# Mutating a helical minibinder against a DUF4258 protein

The binder covers a patch of β-sheet on a bacterial DUF4258 domain-containing protein. Leucine, isoleucine, valine and phenylalanine side chains line this surface, bordered by arginines and a loop carrying polar and acidic residues. All structures and outcomes described here are computed, from predicted complexes assessed at their interface, rather than measured.

Target sequence: MGMAEENLLTTAVSIEGGTIRLTAERWRHITERHPELSGLRDEVMQAVADPSRLLDGNAGERLAIREVEPGKVIVVAYQEGEPDGFVATAFLRLF

Starting binder: HLTPHERAVLALRIKLMEEVFKFQADLDIYEQNGEIGKILAHHASVVERILSDGKGREARKDPDKRQVLDDFFEETRELVKSRL

Predicted complex (target, then binder):
Amino acid sequence: MGMAEENLLTTAVSIEGGTIRLTAERWRHITERHPELSGLRDEVMQAVADPSRLLDGNAGERLAIREVEPGKVIVVAYQEGEPDGFVATAFLRLF
Amino acid sequence: HLTPHERAVLALRIKLMEEVFKFQADLDIYEQNGEIGKILAHHASVVERILSDGKGREARKDPDKRQVLDDFFEETRELVKSRL
Repeated sequence: MGMAEENLLTTAVSIEGGTIRLTAERWRHITERHPELSGLRDEVMQAVADPSRLLDGNAGERLAIREVEPGKVIVVAYQEGEPDGFVATAFLRLF
Repeated sequence: HLTPHERAVLALRIKLMEEVFKFQADLDIYEQNGEIGKILAHHASVVERILSDGKGREARKDPDKRQVLDDFFEETRELVKSRL
């Protein structure tokens, strides 16, 4: 029986007004898969709070997109939820 | 100052870039739930709609739009390849 241990690292308020949590376990998974994000946690949460573009994902998640430098965006997939949502993944894309 | 053609090429690039983001998010979130077959099937249906859509057919005739389509297919192919 594996219950998620939630060490809350930080939150952001989404543009829909919901609180979106980032847990230590989720951040560890994100940075293991995407090590280039290790120093960009604040930028991940900034994208949740103030995206330049917001998309609906294929399974109910939101995709928050924010340019972090010319030609590079951060993409954050998050779920809204009650009482709180959560960050599911994040990654960088060149464009 | 973008020309109308340049705006159309950019609009296609943005649209396809968004599909890449959705595909990568699906792979990141759901691959480990044993759902990779469903993810790939959904992506294949997106590709089929793009290729059979009238705008997709016309885009293949325009060298700039064709390049955007080729970049999209290469990016999504690399995403699948990285998971194998």

The 84-residue binder lays its first helix across the sheet, with further contacts from helices 2 and 4. Each trial makes one mutation in the best design so far.

## Trial 1: Phe21Tyr

Phe21Tyr is predicted to be harmless but brings no gain, so phenylalanine stays. Either ring reaches from helix 1 to the target's Ile65, Val73, Val75 and Arg93, suggesting that the site has room for a hydroxyl. A salt bridge from binder Glu31 to target Arg33 disappears at no evident cost.

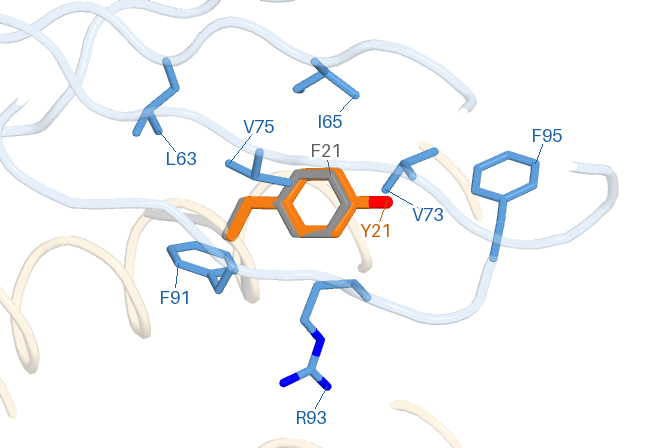
Phe21Tyr, with the old side chain in gray, the new in orange, and target residues including Ile65, Val73, Val75 and Arg93 in blue. Throughout, dashed lines are the polar contacts of just the one model drawn; the text goes by what most predictions agree on, which may be fewer bonds.

## Trial 2: Gln24Trp

Gln24Trp underperforms in silico and is dropped. Glutamine, on helix 1, rests against target Phe91 and hydrogen-bonds to target Arg93. Tryptophan touches both, plus target His34, but loses the hydrogen bond, while binder Ala25 parts from Phe91. The added bulk probably cannot make up for a well-placed polar contact.

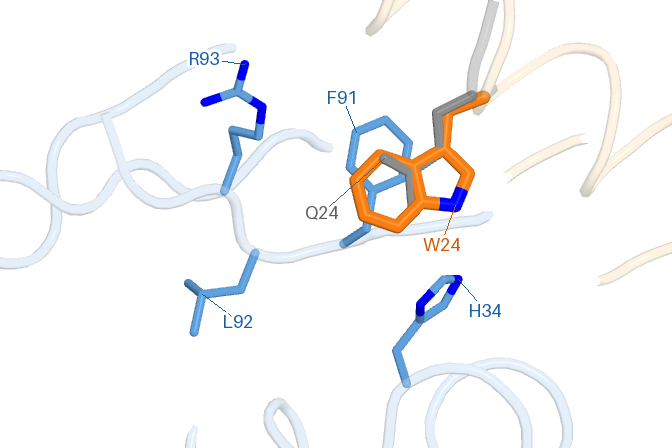
Gln24Trp beside target His34, Phe91 and Arg93.

## Trial 3: Ala25Glu

The Ala25Glu variant is predicted to bind far worse and is discarded. Alanine on helix 1 fits against target Phe91, whereas glutamate presses against the target's Leu63, Ala77 and Glu61. Burying a carboxylate among nonpolar groups, beside another acid, is the likely penalty. Binder Lys22, Asp26 and Tyr30 also lose contacts.

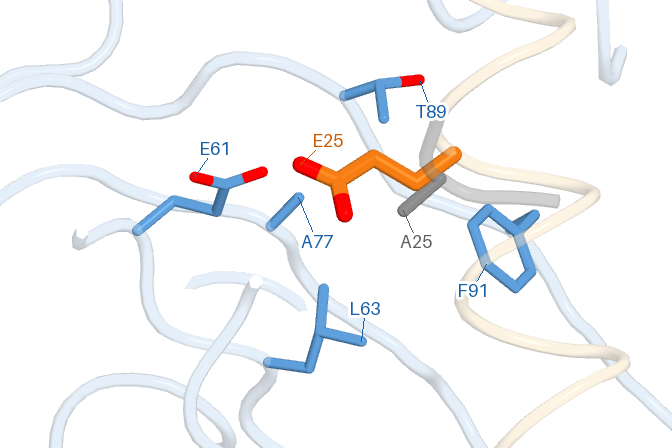
Ala25Glu among target Glu61, Leu63, Ala77 and Phe91.

## Trial 4: Ile29Met

Ile29Met makes little predicted difference, and isoleucine remains. Both helix 1 side chains touch target Ala88, but methionine exchanges target Thr89 for Glu61, and binder Asp28 loses its salt bridge to target Arg33. The site seems to accept either hydrophobic shape.

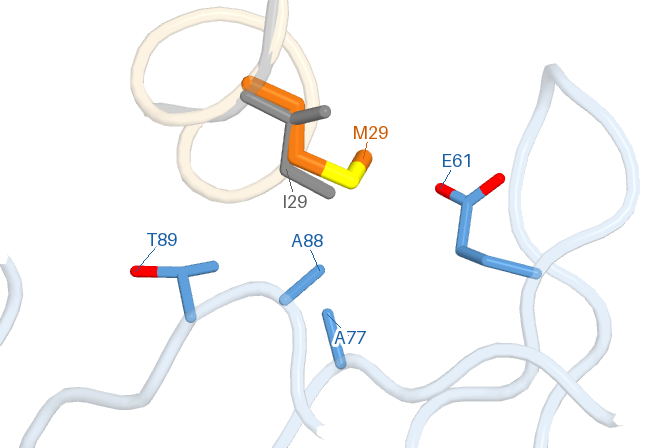
Ile29Met near target Glu61, Ala88 and Thr89.

## Trial 5: Phe21His

Phe21His is expected to hurt and is not kept. Histidine still meets the target's Ile65, Val75 and Arg93 but no longer reaches Val73. Since tyrosine is tolerated, the smaller, more polar imidazole probably covers this hydrophobic patch less well than a six-membered ring.

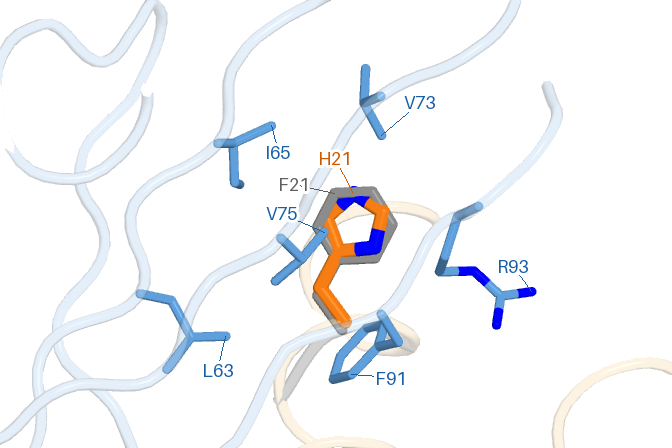
Phe21His with target Ile65, Val73, Val75 and Arg93.

## Trial 6: Arg83Met

Arg83Met is neutral in silico, so arginine stays. On helix 4, it lies near the like charge of target Arg33, while methionine makes no lasting target contact. Any repulsion is apparently mild, perhaps because water screens it.

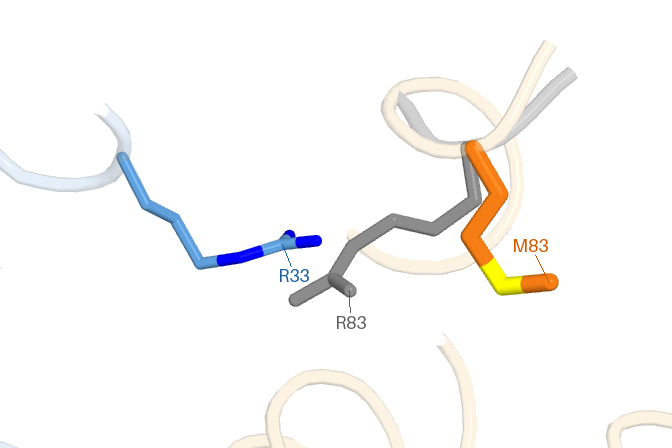
Arg83Met and target Arg33.

## Trial 7: His42Phe

His42Phe outperforms the starting binder in silico and becomes the best design so far. Histidine on helix 2 touches and hydrogen-bonds to target Asn58, whereas phenylalanine has no persistent target contact in this model.

The gains appear along helix 1. Binder Lys22 now hydrogen-bonds to the backbone of target Asp56, and binder Gln32 to target Arg26 and the backbone of target Ala88, although binder Asp26, Asp28 and Ile29 give up some contacts. The binder may settle differently without histidine, but the contacts at position 42 do not themselves explain the improvement.

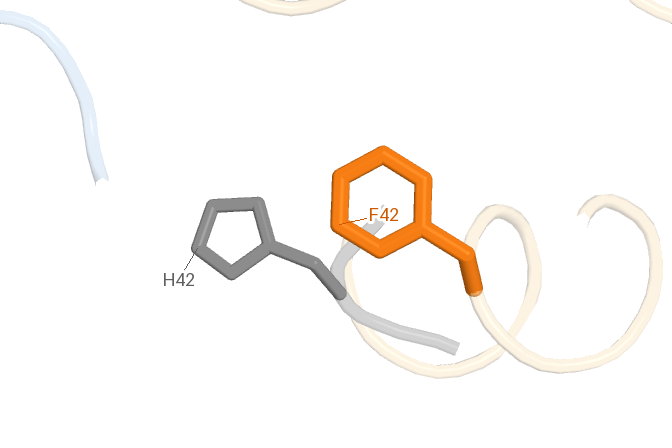
His42Phe, with the earlier binder superimposed on the new pose and no target residue near enough to show.

## Trial 8: Asp26Arg

Asp26Arg is predicted to be helpful and is carried forward with His42Phe. Aspartate on helix 1 hydrogen-bonds to target Asn58 but sits close to the negative charge of target Glu61. Arginine forms a salt bridge with that glutamate instead. The backbone of binder Lys22 also gains a hydrogen bond to Asn58, and binder Ala25 and Ile29 meet target Leu63 and Glu61, respectively. Relieving the repulsion plausibly lets the helix sit more snugly.

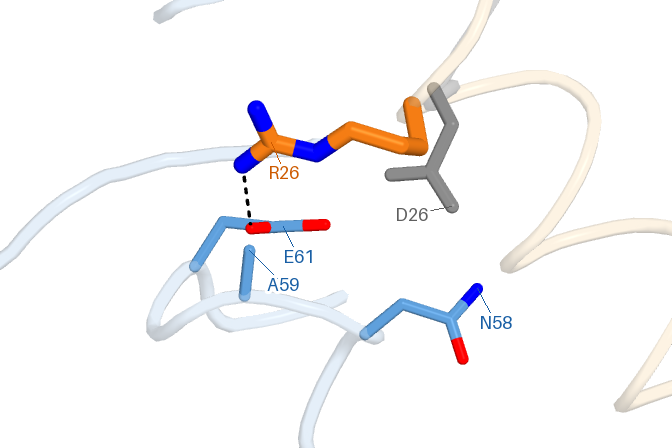
Asp26Arg beside target Asn58, Ala59 and Glu61.

## Trial 9: Arg26Asn

Arg26Asn leaves predicted binding about level, and the binder keeps arginine. Asparagine replaces the salt bridge with hydrogen bonds to target Asn58 and Glu61. Because a neutral amide does as well, the previous gain probably owes more to removing a negative charge than to adding a positive one.

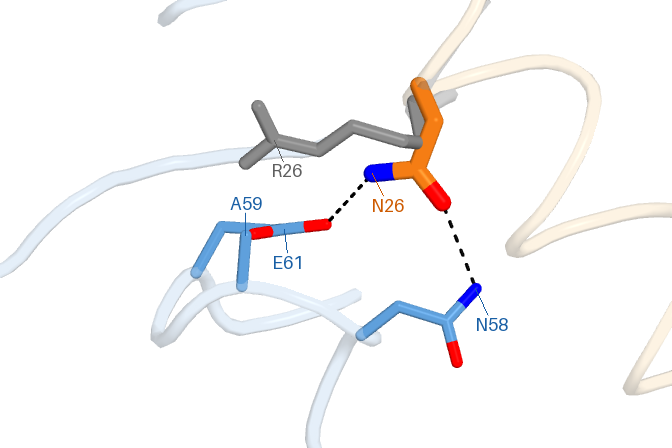
Binder Arg26Asn with target Asn58, Ala59 and Glu61.

## Trial 10: Lys22Glu

Lys22Glu is predicted to be very harmful and is rejected. From helix 1, lysine lies along the target's Leu55, Gly57 and Leu63, hydrogen-bonds to the backbone of target Asp56, and uses its own backbone to bond with target Asn58. Glutamate retains only the leucine contacts. Its carboxylate cannot donate a hydrogen bond to a backbone carbonyl, and this acidic loop probably repels it.

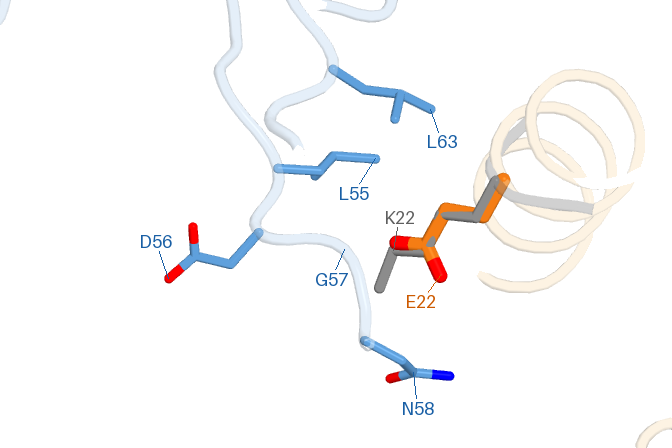
Lys22Glu alongside target Leu55, Asp56, Gly57, Asn58 and Leu63.

## Trial 11: Arg49Gln

Arg49Gln is expected neither to help nor to hurt, and is not adopted. Arginine on helix 2 only grazes target Asn58, and glutamine has no regular partner on the target, so there seems little to lose.

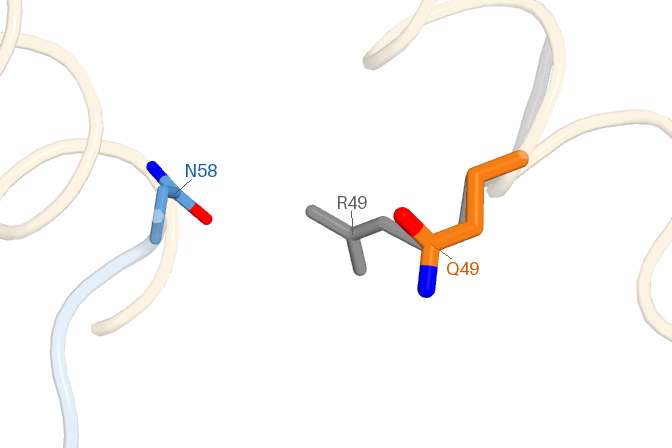
Arg49Gln and target Asn58.

## Trial 12: Glu75Asp

With Glu75Asp, predicted binding is essentially unchanged, and glutamate stays. Both acids form a salt bridge from helix 4 to target Arg93, whose long, flexible side chain can presumably accommodate a shorter partner.

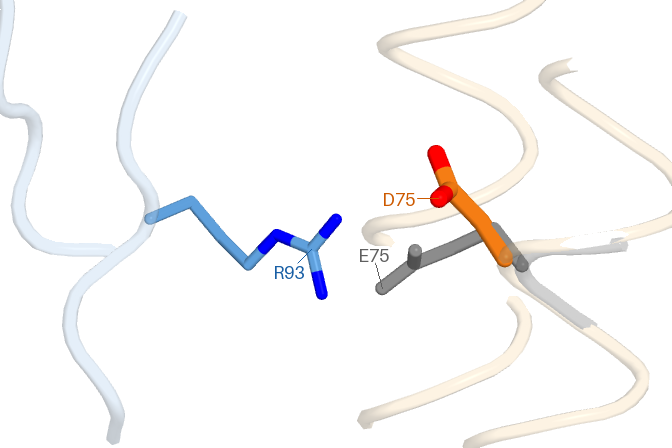
Glu75Asp next to target Arg93.

## Trial 13: Arg83Tyr

Arg83Tyr roughly matches the best design so far in silico and does not replace it. In the current complex, binder Arg83 touches target Arg33. Tyrosine preserves that contact without the like charge, and the backbone of binder Ser82 gains a hydrogen bond to Arg33. These seemingly favorable changes bring no clear benefit.

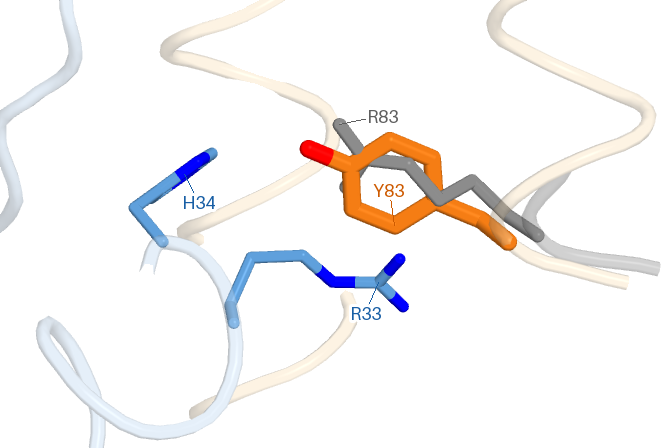
Arg83Tyr near target Arg33 and His34.

## Trial 14: Arg83Lys

Arg83Lys is predicted to be harmless, with no advantage to carry forward. Lysine keeps the positive charge but loses contact with target Arg33, against which binder Glu31 now rests. Together with methionine and tyrosine, this suggests that position 83 contributes little.

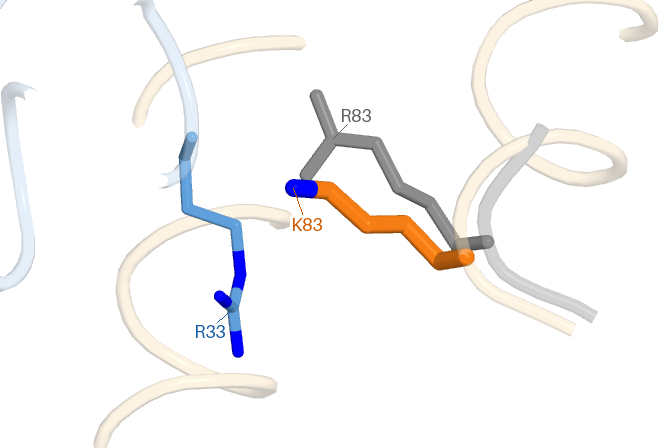
Arg83Lys shown with target Arg33.

## Trial 15: Phe42Ala

Phe42Ala has no appreciable computed effect, and phenylalanine is retained. In the best design so far, the ring leans on target Asn58. Alanine loses this contact, and the backbone bond from binder Lys22 to Asn58 also goes. The gain from His42Phe therefore seems not to require an aromatic ring.

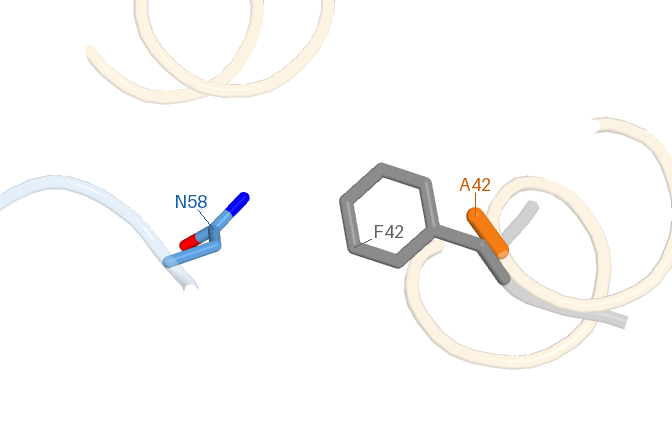
Phe42Ala and target Asn58.

## Trial 16: Phe42Tyr

The Phe42Tyr variant is predicted to bind about equally well, so phenylalanine stays. Tyrosine touches target Asn58 and adds a hydrogen bond to it, while binder Lys22 trades its backbone bond to Asn58 for a packing contact. With phenylalanine, alanine and tyrosine alike, removing histidine is the likeliest source of the earlier gain, though the contacts do not show why.

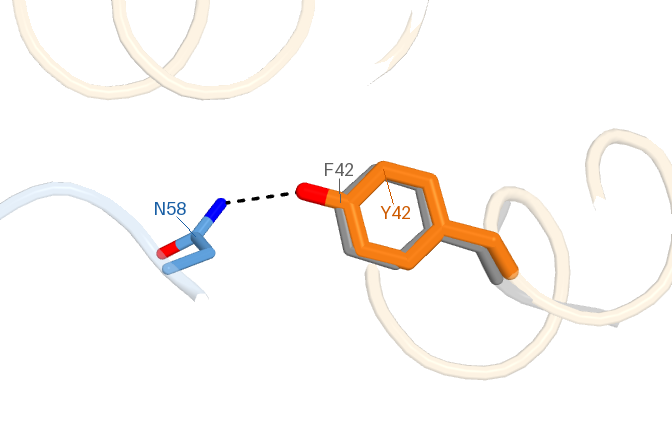
Phe42Tyr beside target Asn58.

## The final design: Asp26Arg + His42Phe

The best design overall carries Asp26Arg + His42Phe. It is predicted to bind far better than the starting binder, and its interface is modelled with confidence.

Final sequence: HLTPHERAVLALRIKLMEEVFKFQARLDIYEQNGEIGKILAFHASVVERILSDGKGREARKDPDKRQVLDDFFEETRELVKSRL

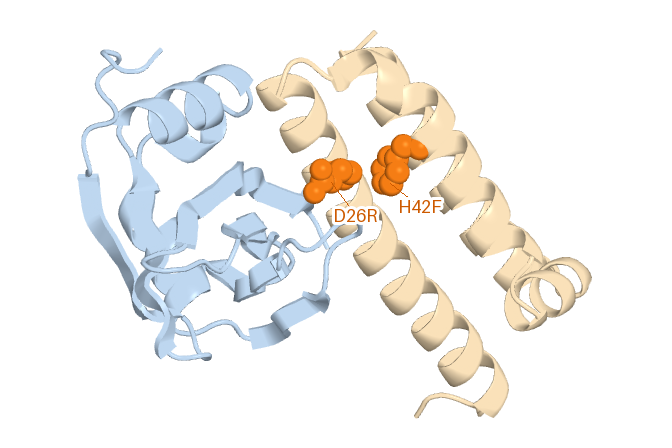
The final complex, with the target in pale blue, the binder in pale orange, and the Asp26Arg + His42Phe side chains as orange spheres.

## What this target wants from a binder

The predictions favor an interface carried by helix 1. They call for phenylalanine or tyrosine at binder position 21, over the target's Ile65, Val73 and Val75, a hydrogen-bonding glutamine at 24, and a small nonpolar residue at 25. Facing the target's acidic loop, they favor lysine at binder position 22 and arginine or asparagine at 26.

Other binder positions allow more choice: isoleucine or methionine at 29, either acid at 75, and phenylalanine, alanine or tyrosine at 42. Positions 49 and 83 tolerate every substitution tried. Binder Met17, Glu18, Asp28, Glu31 and Gln32 also contact the target, but their importance is untested.

Above all, the predictions argue against negative charge at binder positions 22 and 25, and less strongly at 26, all near the target's loop from Asp56 to Glu61. They also disfavor histidine at binder positions 21 and 42, and tryptophan in place of the glutamine at 24.